Mutating a minibinder against a SAM-dependent methyltransferase

The target, a SAM-dependent methyltransferase from Betaproteobacteria: MPDYYDAAQRHWDDANQLFSQDRLPNADQLFGLSAECALKAIMLPLGMLMTNGKPMDRRHGHVNVLWDEFITFANGKGQARYAAALGTTNPFINWNVKDRYENTTVVDAQVVTDHRNAAELAYGCLAQAIVDGVV

The starting binder, 63 residues long: SKDFDEKILKLLKELLKKFKKKKSSKDIASFLKFLLKRFKGSSGGGSVSPKIFILLKYLLSKA

Computed backbone of the complex, before any changes:
Amino acid sequence: MPDYYDAAQRHWDDANQLFSQDRLPNADQLFGLSAECALKAIMLPLGMLMTNGKPMDRRHGHVNVLWDEFITFANGKGQARYAAALGTTNPFINWNVKDRYENTTVVDAQVVTDHRNAAELAYGCLAQAIVDGVV
Amino acid sequence: SKDFDEKILKLLKELLKKFKKKKSSKDIASFLKFLLKRFKGSSGGGSVSPKIFILLKYLLSKA
Repeated sequence: MPDYYDAAQRHWDDANQLFSQDRLPNADQLFGLSAECALKAIMLPLGMLMTNGKPMDRRHGHVNVLWDEFITFANGKGQARYAAALGTTNPFINWNVKDRYENTTVVDAQVVTDHRNAAELAYGCLAQAIVDGVV
Repeated sequence: SKDFDEKILKLLKELLKKFKKKKSSKDIASFLKFLLKRFKGSSGGGSVSPKIFILLKYLLSKA
């Protein structure tokens, strides 16, 4: 079974270290993965179905799709407060796990900064869920 | 021990609730940094709950 709590905090920490070093392509990938793991860490105790160590629903995969699916999922579980914390616009719509193969020069510093801010929201949402005892 | 981890988690939950209402002091930030350093040193042994790391890092980001 994956450990989404450990992965969320590890990716957040490493992304910020890379970001502080201006190593933006890898920082950006880890910001997306940190947010993804934070959302899954909330969804798993709320009943997200798993098979073979992965979410069963294909839409519960990578953060560019998962962000909107989390909002629908949390609202459907009576946990609207966590959906509301993420806002109404998907900040990861322009993030893709396949970007890890792309040339360094395609990375936009403002886009990475926006992804960092979004990852911080997801991290805070997970922290609040821990405080509330939901997870 | 698990009892120690549970007490730390409870303390951090209370601090997070207070941080939503107030800024942290430098003394609290120094204590949180001390705990983070101590738990990073032992996390290679695998005994520290990831939830403690999540709350510690979040509280520090608020300081």

The site is mostly helical, with target Y5, D6, Q9 and D13 on one side and a stretch from E120 to V131 on the other. The binder lays its third helix across both, while its first helix reaches target Q128, I130 and V131. Every structure here, and every gain, loss or tie, is a computational estimate rather than a measurement. Each design is compared with the baseline, meaning the best design so far.

The first design is L16Y+K17E, in the binder's first helix. L16 rests on target V131, which K17 only grazes. The pair raises predicted affinity and becomes the baseline. Y16 keeps V131 and adds packing and a hydrogen bond with target Q128, while binder K62 forms a salt bridge with target E120. Tyrosine's longer reach may help, though it is not tested apart from E17.

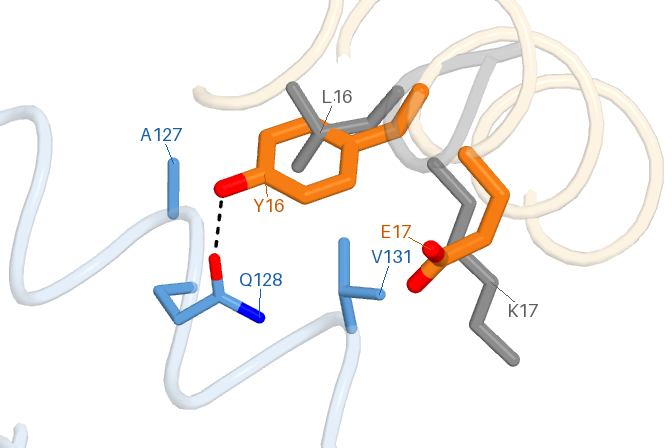
L16Y+K17E beside target A127, Q128 and V131, with old side chains gray, new ones orange and target residues blue. In every panel, a dashed line is a polar contact in that particular model; some don't hold up in repeat predictions, and the text doesn't count them.

Next is K51L+S61E, in the third helix. K51 lies against target Y5 and I130 and hydrogen bonds to the backbone of V135; S61 brushes target E120. This variant is predicted to bind far less tightly, and no reliable pose emerges. Leucine cannot make lysine's side-chain hydrogen bond, and glutamate may be repelled by E120, so either could be responsible.

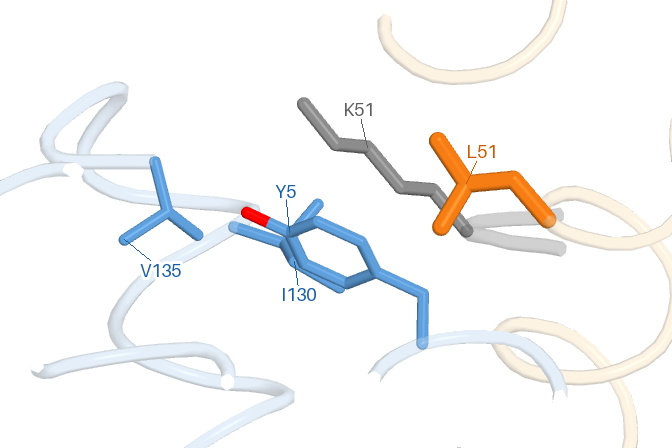
K51L overlaid on the baseline pose, with target Y5, I130 and V135.

K13R+K51L+I54A changes K51 again, along with K13, which touches target I130 and V131, and I54, which sits among target Y5, Q9, Y123, L126 and I130. The variant is expected to bind much less strongly, with no dependable placement. Alanine would leave much of the I54 pocket empty, but K51L is also a suspect and K13R cannot be judged separately.

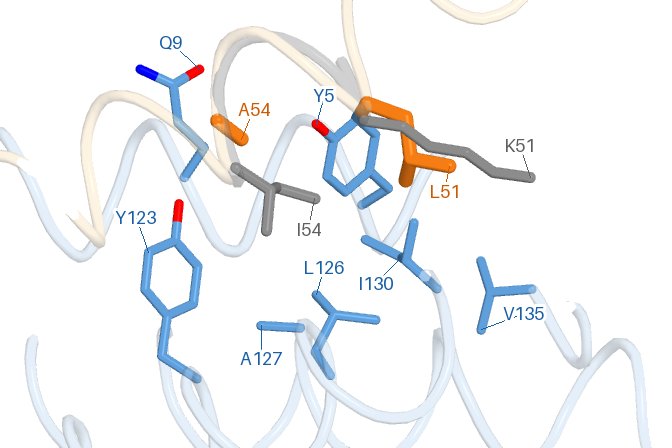
I54A and K51L with target Y5, Q9, Y123, L126, A127, I130 and V135.

S47E+P50N+K62Q edits both ends of the third helix. S47 has no lasting contact, P50 sits on target Y5 and D6, and K62 pairs with target E120. The combination is a predicted gain, and all three carry forward. E47 now reaches Y5, N50 keeps proline's contacts while hydrogen bonding to target D3, and Q62 trades the salt bridge for a hydrogen bond. Binder Y16 also settles onto target A127. Polar side chains seem to suit these edges, though the credit cannot be divided.

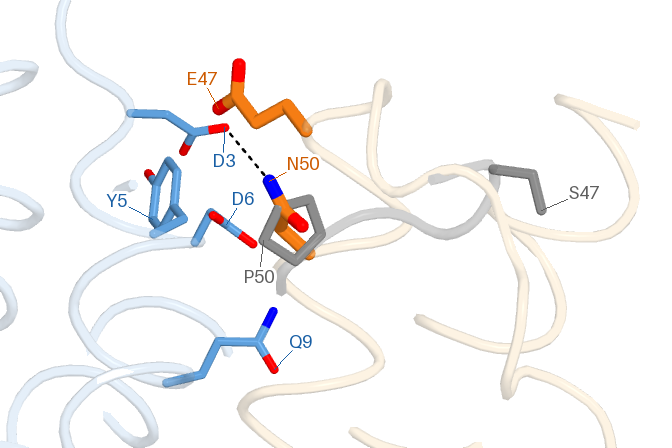
P50N and S47E near target D3, Y5, D6 and Q9.

Y16I+E47K replaces the tyrosine on target A127, Q128 and V131 and the glutamate on target Y5. It lowers predicted affinity. I16 reaches only V131 and K47 loses Y5. Binder E17 picks up a hydrogen bond to Q128, which apparently does not make up for the reduced packing.

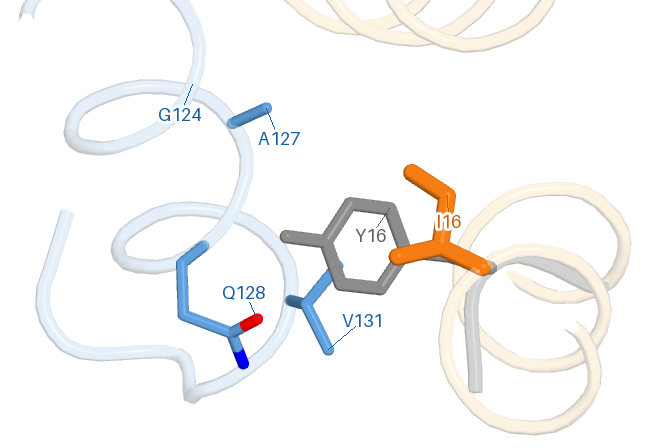
Y16I with target G124, A127, Q128 and V131.

I54F+K57M alters the pocket isoleucine and a lysine that hydrogen bonds to target Q9, leans on Y123 and forms a salt bridge with D13. The modelled binding is far weaker than the baseline's. F54 keeps most of the pocket but loses Q9, and M57 merely touches Q9. Contacts made by binder E47, N50 and Q62 also drop away. The ring may displace the helix, and methionine cannot pair with the charge on D13.

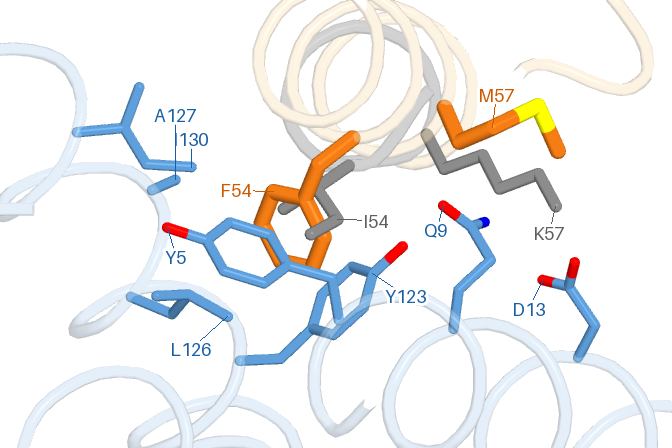
I54F+K57M among target Y5, Q9, D13, Y123, L126, A127 and I130.

Y16F removes only the hydroxyl from a ring that covers target A127, Q128 and V131 and hydrogen bonds to Q128. It is predicted to bind about as strongly, so the baseline keeps Y16. F16 retains the packing, suggesting that the hydrogen bond is worth little in this background.

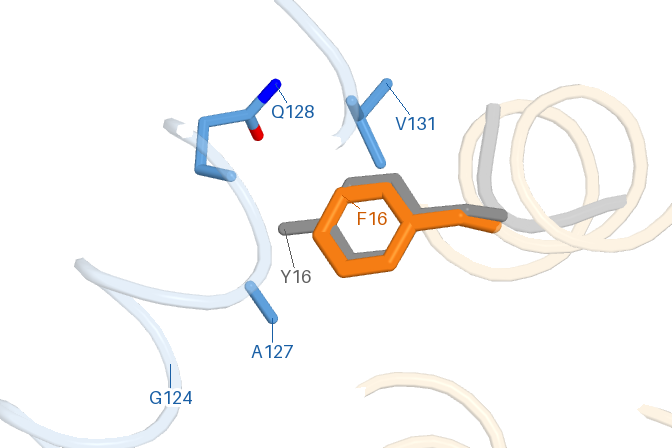
Y16F with target G124, A127, Q128 and V131.

I54E+L55Q changes the pocket residue and its neighbor, which lies on target A127, I130 and V131. This is a large predicted loss, without a credible pose. Both mutations push polar groups into a mostly nonpolar patch, where shedding their water is probably costly.

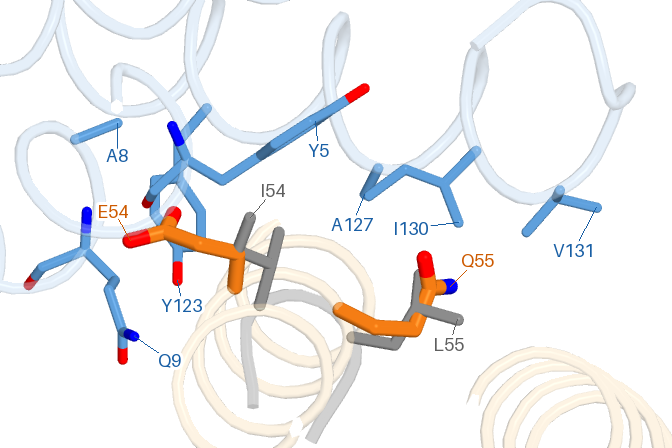
I54E+L55Q overlaid on the baseline pose, with target Y5, A8, Q9, Y123, A127, I130 and V131.

N50D replaces the asparagine that hydrogen bonds to target D3 and touches Y5 and D6. Computed affinity stays about at baseline, and N50 is retained. D50 still touches Y5 but puts a negative charge near D3 and D6. The repulsion you might expect hardly shows, perhaps because water screens this edge.

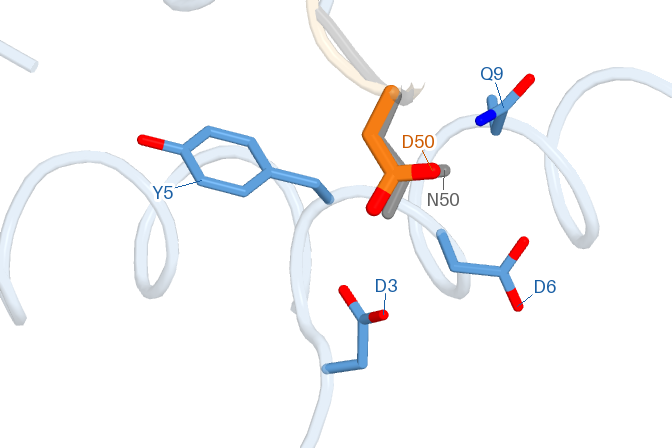
N50D near target D3, Y5, D6 and Q9.

I54E alone changes the side chain surrounded by target Y5, Q9, Y123, L126 and I130. It is predicted to bind far less tightly, and the binder finds no convincing position. This one substitution is therefore enough to disrupt the modelled complex, most likely by forcing a charge into the hydrophobic center.

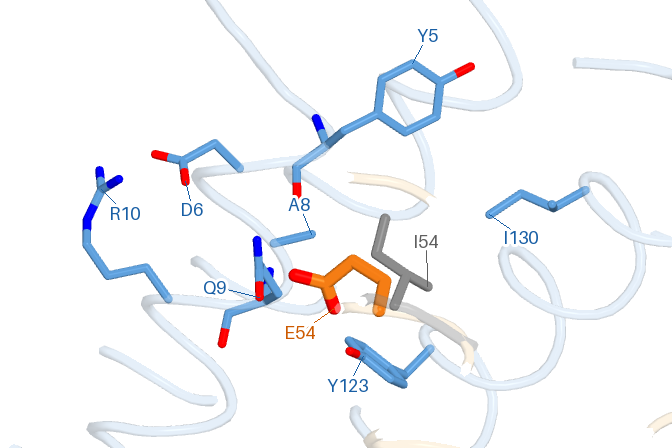
I54E overlaid on the baseline pose, with target Y5, D6, A8, Q9, R10, Y123 and I130.

L55V shortens the side chain on target A127, I130 and V131. The variant is expected to bind more strongly and becomes the baseline. V55 keeps the same partners, and binder I54 gains A127 while losing its backbone hydrogen bond to target Y123. In the first helix, E17 takes over from Y16 in hydrogen bonding to target Q128, and K13 leaves I130. A smaller nonpolar residue may let the third helix seat more snugly.

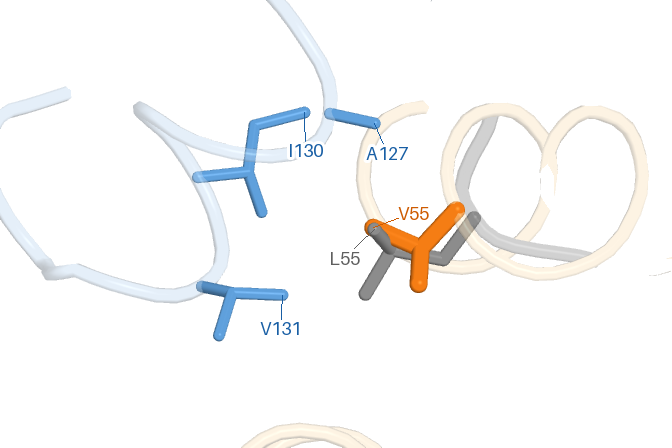
L55V against target A127, I130 and V131.

E17A+F53Y changes that glutamate bonded to target Q128 and a phenylalanine resting on target Q9. It is a predicted loss for binding. Y53 adds a hydrogen bond to target D13, and Y16 regains its bond to Q128. However, A17 makes no lasting contact, and binder K20 and K57 lose their hydrogen bonds to Q128 and Q9, respectively. The new bonds seem to come at the expense of existing ones.

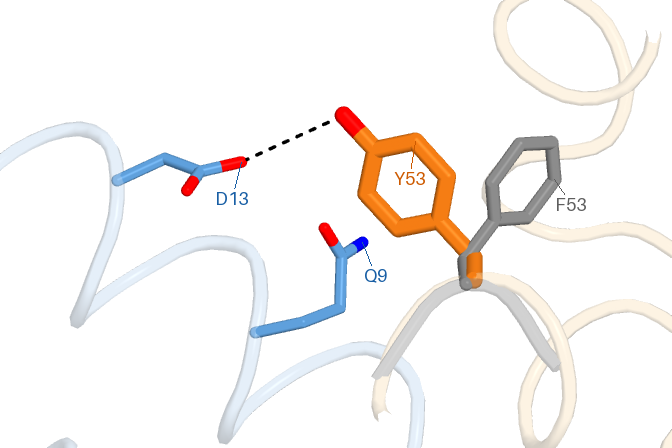
F53Y beside target Q9 and D13.

Y16L+E17Y+Y58T replaces both first-helix residues touching target Q128, plus the tyrosine spread over target Y123, G124 and A127. It sharply lowers predicted affinity and gives no trustworthy pose. Glycine and alanine leave a shallow surface that a ring can cover and threonine probably cannot, although Y58T is not isolated here.

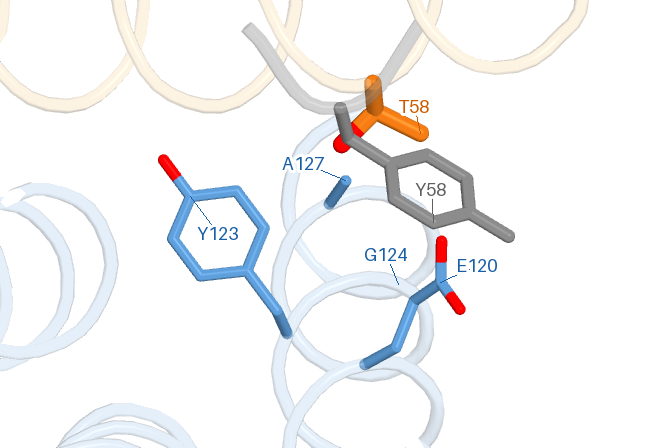
Y58T with target E120, Y123, G124 and A127.

Y16F comes up again, now in the V55 background, where Y16 contacts target A127, Q128 and V131 without a hydrogen bond. This time the variant is predicted to bind less tightly. F16 keeps those contacts, but binder E17 loses its bond to Q128 and sits near the like charge of target D132. The cost may come through that neighbor.

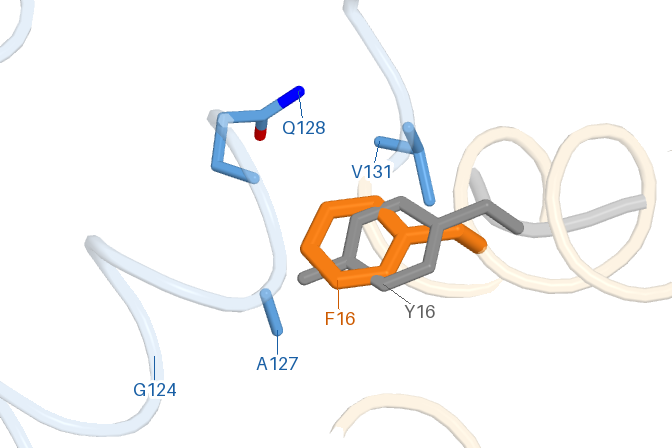
Y16F in the V55 background, with target G124, A127, Q128 and V131.

I52N changes a third-helix residue with no consistent target contact. The variant is expected to bind less strongly. N52 does not engage the target either, yet binder Y16 leaves target A127 and replaces E17 as the hydrogen bond partner of Q128. I52 may support the binder's own fold, and asparagine is a poor helix former.

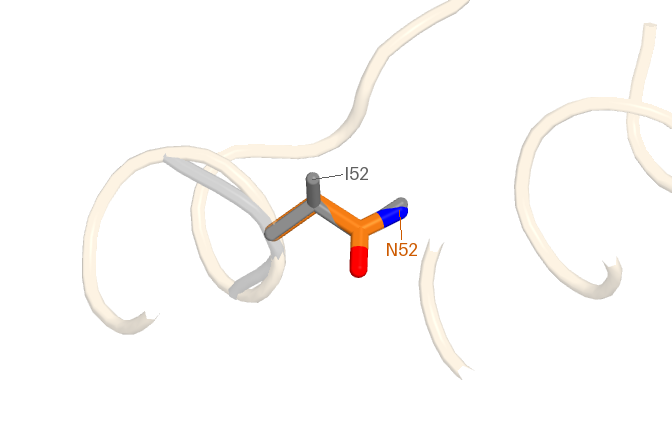
I52N, with no target residue close enough to draw.

K33R+F53K combines a second-helix position that stays clear of the target with the ring on target Q9. The pair is a predicted gain and carries forward. R33 remains out of contact and K53 still lies on Q9. Binder N50 now hydrogen bonds to Q9, I54 packs against it, and K57 packs on target D13, while Y16 and E17 let go of Q128 and Y16 also leaves A127. Lysine may suit the acidic surroundings of target D6 and D13, though R33 could contribute indirectly.

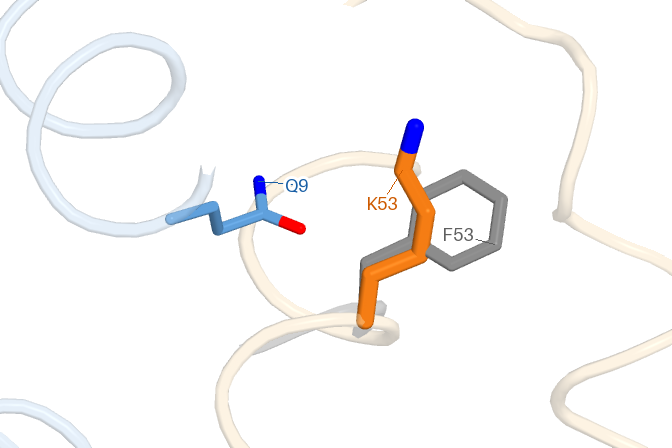
F53K beside target Q9.

L9F+Y16F+S61T changes binder L9, which skims target I130, Y16, now touching only target V131, and S61, which brushes target E120. Predicted affinity falls steeply. F9 packs on I130, F16 covers A127, Q128 and V131, and T61 just grazes target W12 and E120. These added contacts do not explain the loss.

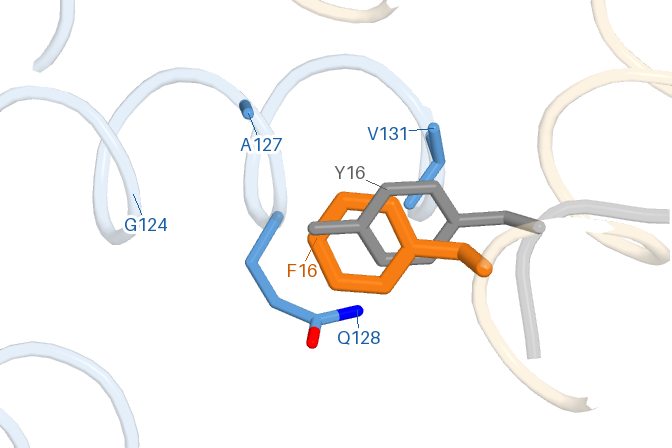
Y16F in the triple mutant, with target G124, A127, Q128 and V131.

L9F+L56I pairs the same mutation near target I130 with one at binder L56, which has no regular target contact. The variant is predicted to bind much less tightly. F9 again reaches I130, I56 stays off the target, and binder Y16 recovers target Q128. Strain within the binder is possible, but neither mutation is tested alone.

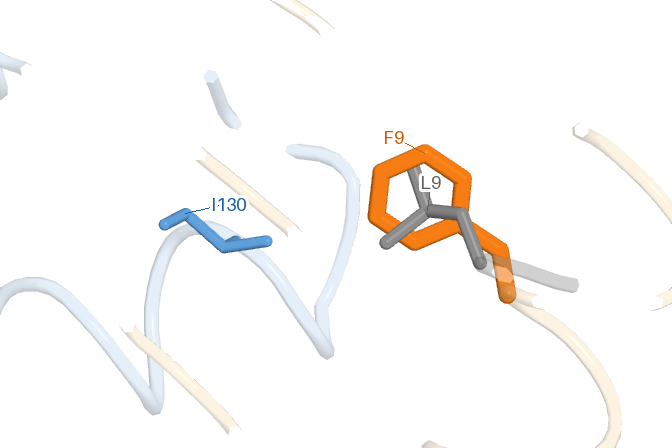
L9F beside target I130.

Y16F is then tried alone on the baseline containing R33 and K53, where Y16 touches just target V131. It is expected to bind far less strongly, even though F16 adds A127 and Q128. The contacts offer no explanation. The same mutation has gone from neutral to harmful to very harmful in the predictions, so a tie in one background need not hold in another.

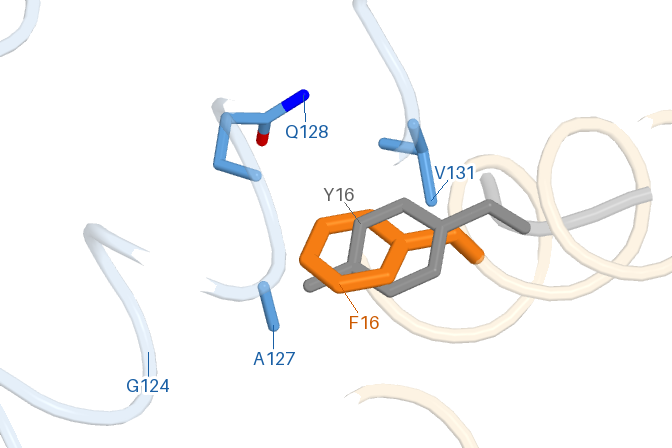
Y16F in the R33 and K53 background, with target G124, A127, Q128 and V131.

The best design overall carries L16Y+K17E+K33R+S47E+P50N+F53K+L55V+K62Q. It has a confidently modelled interface and is predicted to bind far better than the start.

Its sequence is: SKDFDEKILKLLKELYEKFKKKKSSKDIASFLRFLLKRFKGSSGGGEVSNKIKIVLKYLLSQA

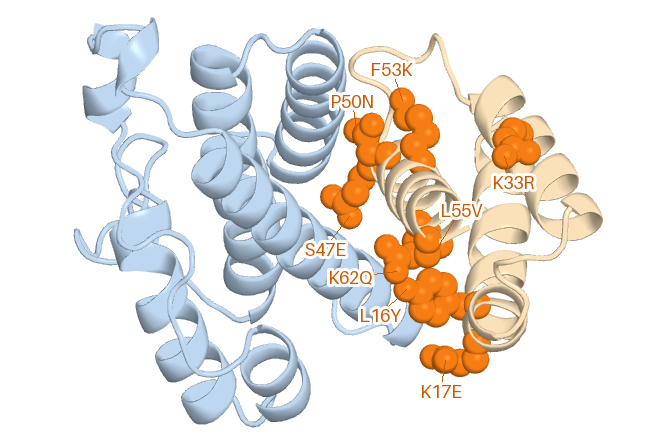
The whole final complex, with the target pale blue, the binder pale orange and side chains that differ from the start shown as orange spheres.

For this target, the predictions favor a helix with a compact nonpolar center: binder I54 among target Y5, Y123, L126 and I130, and V55 on A127, I130 and V131. Around that center, they favor keeping binder Y58 over target G124, K51 reaching the V135 backbone, and K57 engaging Q9 and D13, although these three were only changed alongside other mutations. The edges accommodate polar side chains, with binder E47 on target Y5, N50 and K53 by Q9, and Q62 at E120.

In the first helix, the predictions favor tyrosine over phenylalanine at binder position 16, next to target V131. They argue most clearly against a negative charge at binder position 54. They also discourage asparagine at 52 and, less conclusively, a smaller or bulkier residue at 54 or phenylalanine at 9, even when a mutation appears to add contacts.